A tryptophan beside a histidine, both in a loop, formed the most distinctive feature of this site on a YfbU family protein from Pseudomonas. The starting design was a helical minibinder of 70 residues.

Target: MEFTNEQKLIVALLTEIHKELDIENGLDPEFIQDKVSSGNTWALRWKYPGLFQDSVEPPENVKFVADVLDLWERLEQSHAALNQEGIATLNTLSQMGERVRFPGFDGNGSDYDGYSIARIMIEELERWSTFRGRDLNAHMPMADAYRRMLNASQSLGKGHWDYEFSVEEMAEILNAWIHPDNR

Starting binder: MDYEDLSAEELFKLFKRRYNYYKKRYPSSEISEVLDEYMENGEKARDNLEELLYYFNKFLRYLYNHGFID

Every structure and every statement about binding here came from calculation, with no experiment behind it. Each round made substitutions in the incumbent, the best design so far, and was compared with it. Residues belong to the binder unless marked as the target's.

## Round 1: H66N

H66, in helix 3, lay against target A66 and W128 and hydrogen-bonded to target D70. Predicted affinity decreased sharply with asparagine. The smaller side chain only grazed target W46, A66 and W128, probably too short to replace the ring's packing and hydrogen bond.

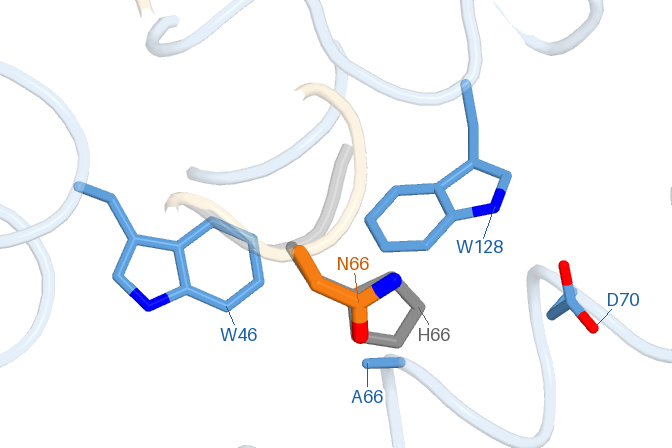
H66N near target W46, A66, D70 and W128, with the old side chain gray, the new one orange and target residues blue. Each close-up shows one of several predicted models, with close polar atoms joined by dashes; the description keeps to bonds found in a majority of the models.

## Round 2: F68Y

F68, in the C-terminal loop, brushed target P49. The calculation favored tyrosine, and this variant became the incumbent. The contact stayed marginal, so it did not explain the gain. Elsewhere, K58 gained a hydrogen bond to target Q77, while E30 approached the like-charged target E57.

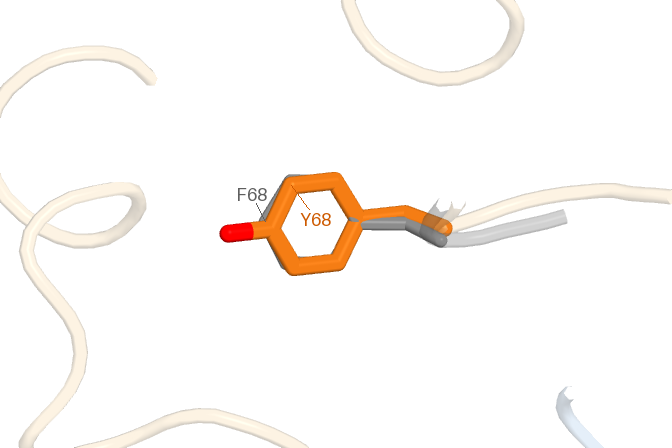
F68Y, with no target residue close enough to be drawn.

## Round 3: Y54E

Y54, in helix 3, lightly touched target W161, Y163 and E164. The predicted effect was negative. Glutamate made no lasting contact, and K58 lost its bond to target Q77. An acid may have been unwelcome near target E164.

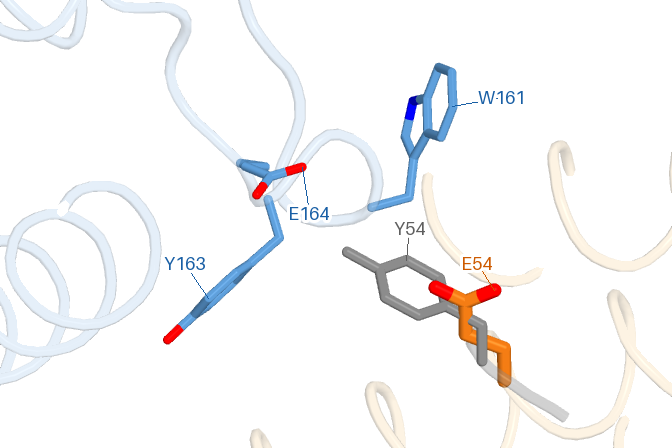
Y54E near target W161, Y163 and E164.

## Round 4: V34T

V34, in helix 2, rested against target H160. Threonine lowered predicted affinity. It scarcely reached the histidine, and Y62 lost its packing there too, although Y55 gained a hydrogen bond to the backbone of target W161. The position seemed to prefer a nonpolar side chain.

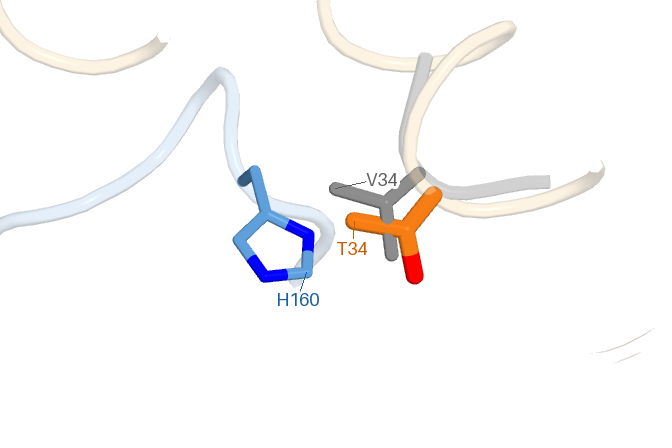
V34T beside target H160.

## Round 5: Y55N, N65D, I69L

In helix 3, Y55 contacted target W161, and N65 lay against target W128 and hydrogen-bonded to its backbone. The backbone of loop residue I69 bonded to target R127. The calculation strongly disfavored the trio. It could not place the binder reliably, and no single substitution could be blamed.

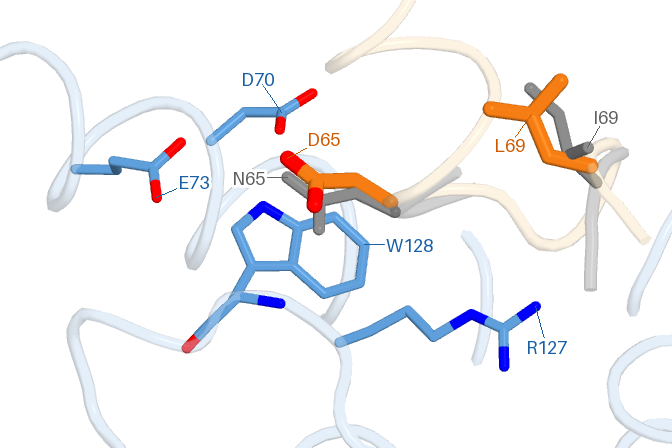
N65D and I69L, overlaid on the earlier pose, near target D70, E73, R127 and W128.

## Round 6: Y62F

Y62, in helix 3, leaned on target H160. Removing its hydroxyl caused a large decrease in predicted affinity. Phenylalanine only skimmed target D70 and H160, while E37 lost target W161 and K58 lost target Q77. The hydroxyl may have helped seat the ring, though it had shown no hydrogen bond to the target.

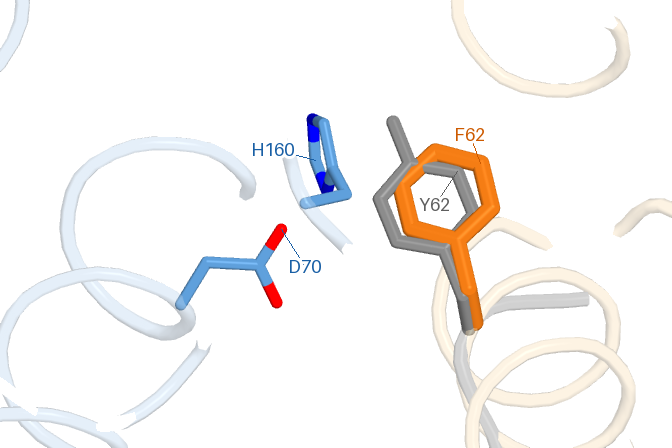
Y62F near target D70 and H160.

## Round 7: Y54H, N65E

Y54 skirted target W161, Y163 and E164, while N65 held target W128. The predicted effect was strongly negative, and no dependable binding arrangement emerged. As in round 5, an acid at position 65 may have clashed with target D70 and E73, but neither round isolated it.

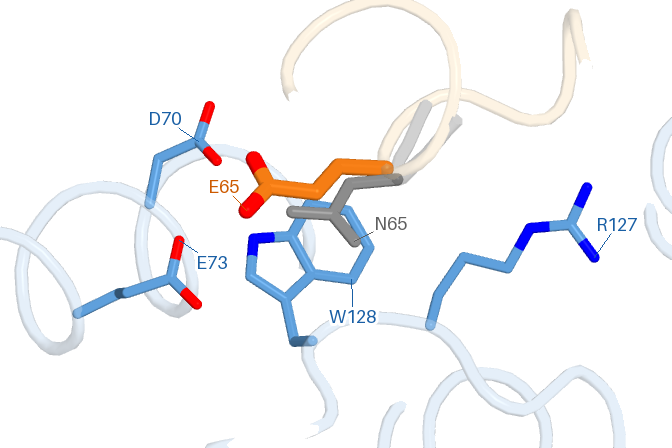
N65E, overlaid on the earlier pose, near target D70, E73, R127 and W128.

## Round 8: N41Q, D70N

N41, in helix 2, touched and hydrogen-bonded to target W161, and the binder's terminal D70 lay against target P49. Predicted affinity increased, and both substitutions were carried forward. Q41 kept only the packing. N70 kept its contact and added hydrogen bonds to target R127 and the backbone of target K47, while Y38 engaged the target's H160 backbone and W161. An amide can donate hydrogen bonds where a carboxylate cannot, which plausibly helped, though the pair shared the credit.

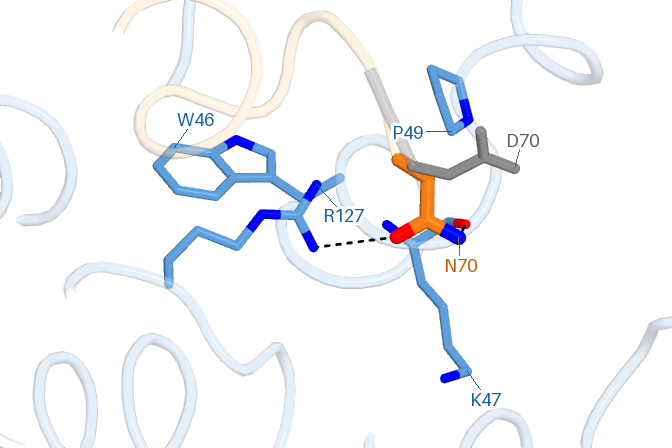
D70N near target W46, K47, P49 and R127.

## Round 9: H66R

H66 contacted target A66, D70 and W128, with a hydrogen bond to the aspartate. Arginine left predicted affinity essentially unchanged, so the incumbent stayed. R66 formed salt bridges with target D67 and D70. These were perhaps offset by the nearby positive charge of target K63 and by lost hydrogen bonds from E37 to target H160 and N70 to target R127.

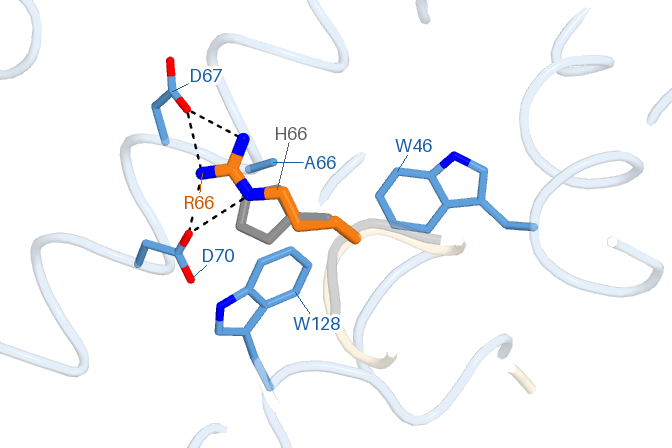
H66R near target W46, A66, D67, D70 and W128.

## Round 10: V34I, H66R

V34 sat against target H160, and H66 against target A66, D70 and W128. The calculation rated the pair about level with the incumbent, which was retained. I34 kept the histidine contact. R66 again paired with both target aspartates but left target W128, apparently trading packing for charge pairing.

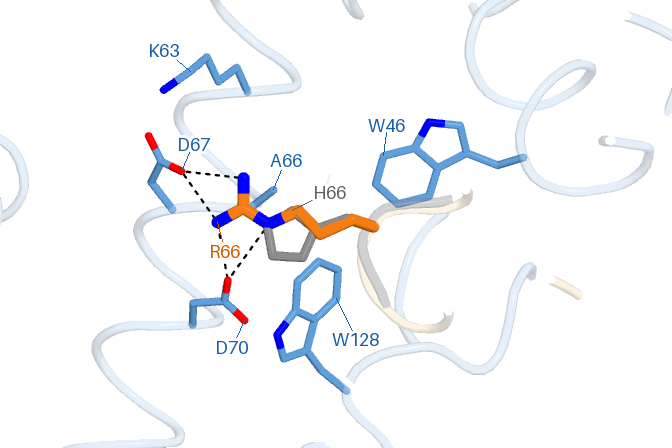
H66R near target W46, K63, A66, D67, D70 and W128.

## Round 11: V34I

The valine against target H160 was next replaced alone. The predicted effect was neutral, and valine stayed. Isoleucine made the same contact, suggesting that its extra carbon was tolerated but added little.

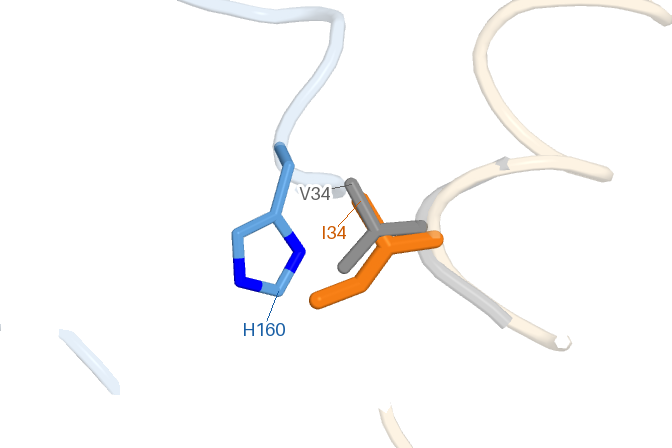
V34I beside target H160.

## Round 12: Y62I, Y64D, H66V

Along helix 3, Y62 met target H160, Y64 engaged target L125, E126 and R127, and H66 met target A66, D70 and W128. Predicted affinity fell steeply, and the binder's placement became uncertain. Removing three interface rings together probably stripped too much surface from this helix.

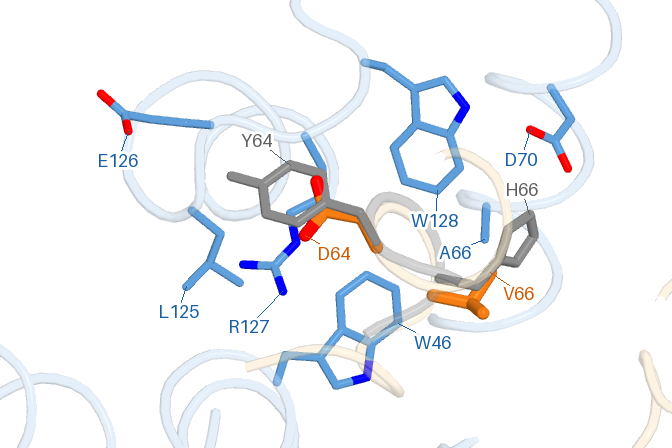
H66V and Y64D, overlaid on the earlier pose, near target D70, E126, R127 and W128.

## Round 13: S29L, Y38F, K58R

Loop residue S29 had no stable target contact. Y38, in helix 2, lay against target H160 and W161 and bonded to the histidine's backbone, while K58, in helix 3, touched target Y163. The set was favored by the calculation and became the incumbent. L29 spread across target S55, V56 and E57, and the backbones of R25 and E30 gained hydrogen bonds to that loop. F38 and R58 preserved the packing, though F38 lacked the hydrogen bond. The new leucine surface was a likely contributor, but was not tested alone.

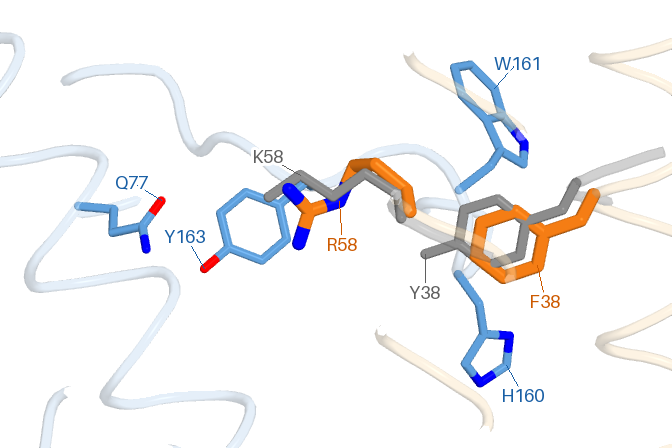
Y38F and K58R near target Q77, H160, W161 and Y163.

## Round 14: Q41S, Y64F, N70D

Q41 touched target W161. Y64 hydrogen-bonded to the backbone of target L125 and E126, and N70 to target K47 and R127. Together the substitutions decreased predicted affinity. All three positions kept their packing, but those hydrogen bonds vanished, a plausible cause of the loss.

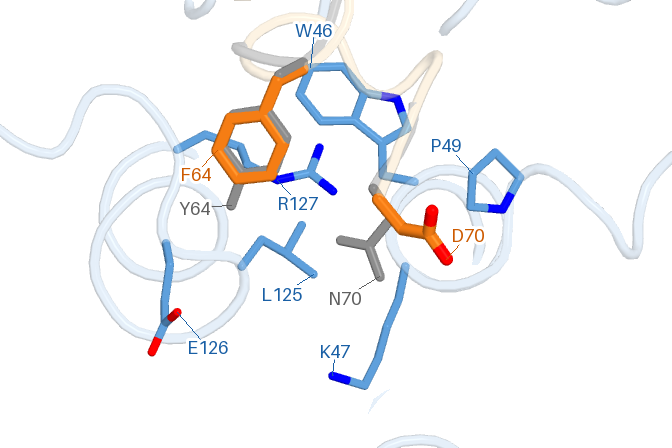
Y64F and N70D near target K47, P49, L125, E126 and R127.

## Round 15: R25M, V34I, Y68T

R25, in helix 1, hydrogen-bonded to the backbone of target F52 and Q53. V34 met target H160, and Y68 grazed target P49. This combination was heavily disfavored by the calculation. M25 still touched target Q53 but made no hydrogen bonds, and L29 came away from the target loop. Since V34I had been neutral earlier, suspicion fell on the other two substitutions.

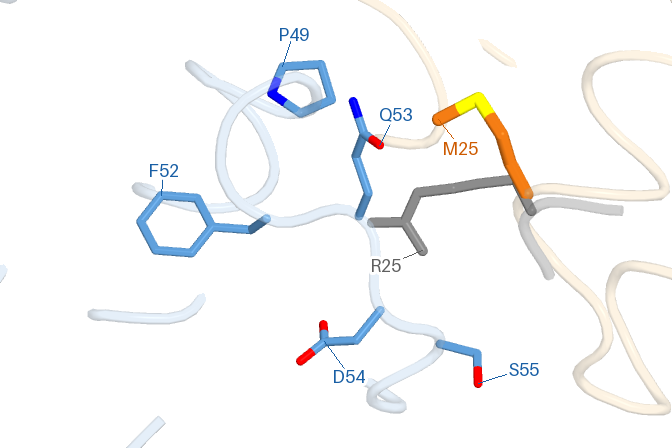
R25M near target P49, F52, Q53, D54 and S55.

## Round 16: E37P, Y62K

E37, in helix 2, hydrogen-bonded to the side chain and backbone of target H160, which Y62 also touched. A large negative effect was predicted. Both positions left the histidine, P37 for target W161 and K62 for a salt bridge with target D70. That bridge apparently could not compensate, and proline may also have strained the helix.

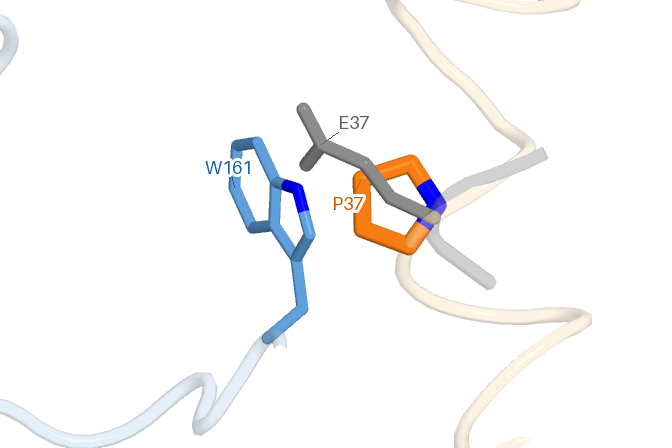
E37P near target W161, with the old binder overlaid on the new pose.

## Round 17: Q41Y, R58L, N65Q

Q41, R58 and N65 contacted target W161, Y163 and W128, respectively. Predicted affinity dropped markedly. Those contacts survived, and Y41 added a hydrogen bond to target W161, but E37 lost its hold on target H160. The altered packing may have shifted helix 2 away from the histidine.

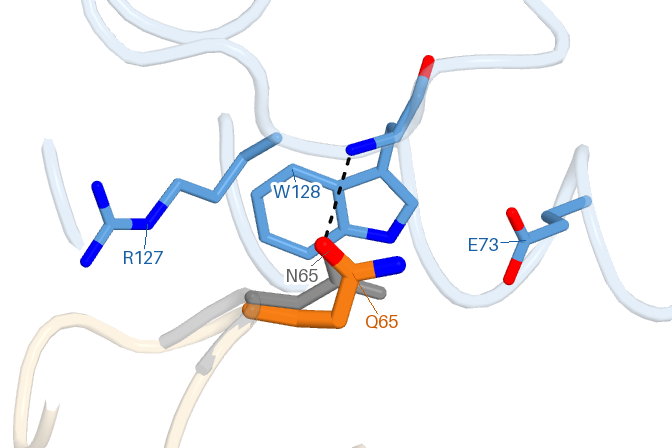
N65Q near target E73, R127 and W128.

## Round 18: R25Y, E37Q, R58K

R25 bonded to the backbone of target F52 and Q53, E37 to target H160, and R58 lay against target Y163. The calculation disfavored the variant by a wide margin. Y25 merely brushed target S55, and Q37 moved to target W161, while K58 kept its contact. Losing the polar anchors at positions 25 and 37 together was the likely cost.

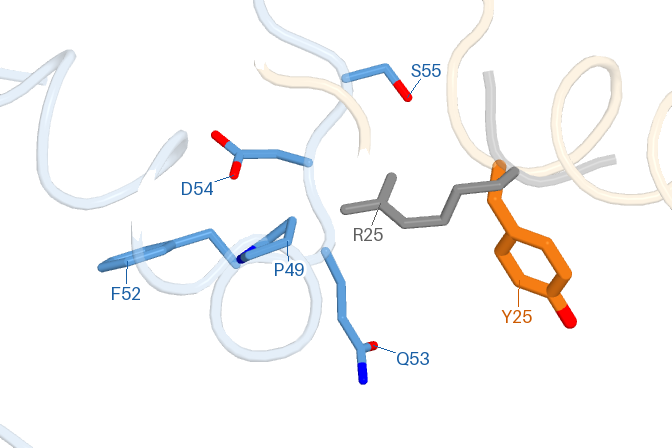
R25Y near target P49, F52, Q53, D54 and S55.

## The final incumbent

The round 13 design was the overall best, carrying S29L, Y38F, N41Q, K58R, F68Y and D70N. Its predicted affinity was far above that of the start, and its interface was modelled with confidence.

Final binder: MDYEDLSAEELFKLFKRRYNYYKKRYPSLEISEVLDEFMEQGEKARDNLEELLYYFNRFLRYLYNHGYIN

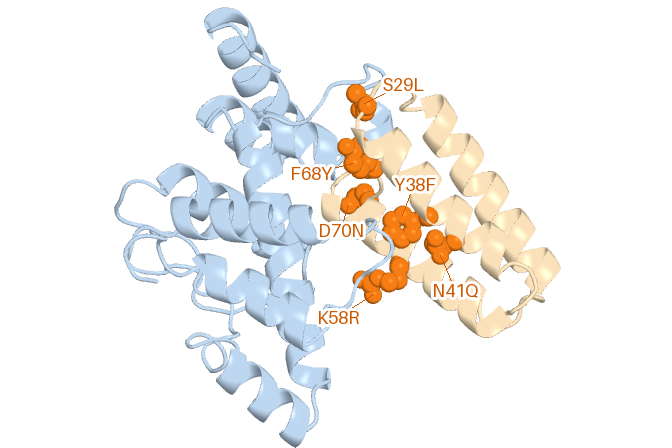
The final complex, with the target pale blue, the binder pale orange and side chains that differ from the start as orange spheres.

## What the target wanted

The predictions favored surrounding target H160 and W161 with a nonpolar valine or isoleucine at 34, a hydrogen-bonding glutamate at 37, an aromatic ring at 38 and tyrosine at 62, supported by Q41 and Y55. Along target L125 to W128, they favored Y64 with its hydroxyl, asparagine at 65, and histidine or arginine at 66, facing target D70. R61 supplied a salt bridge to target E73, though it was never varied.

At the edges, the favored design used R25 to bond to the target's backbone, L29 to cover the adjoining loop, tyrosine at 68 and an amide at 70. Several of these preferences rested only on combined substitutions.

The calculations argued against threonine at 34, asparagine at 66, removing the hydroxyl at 62, and acids at 54 or, less certainly, 65. Added salt bridges brought no predicted gain where existing packing or hydrogen bonds were given up.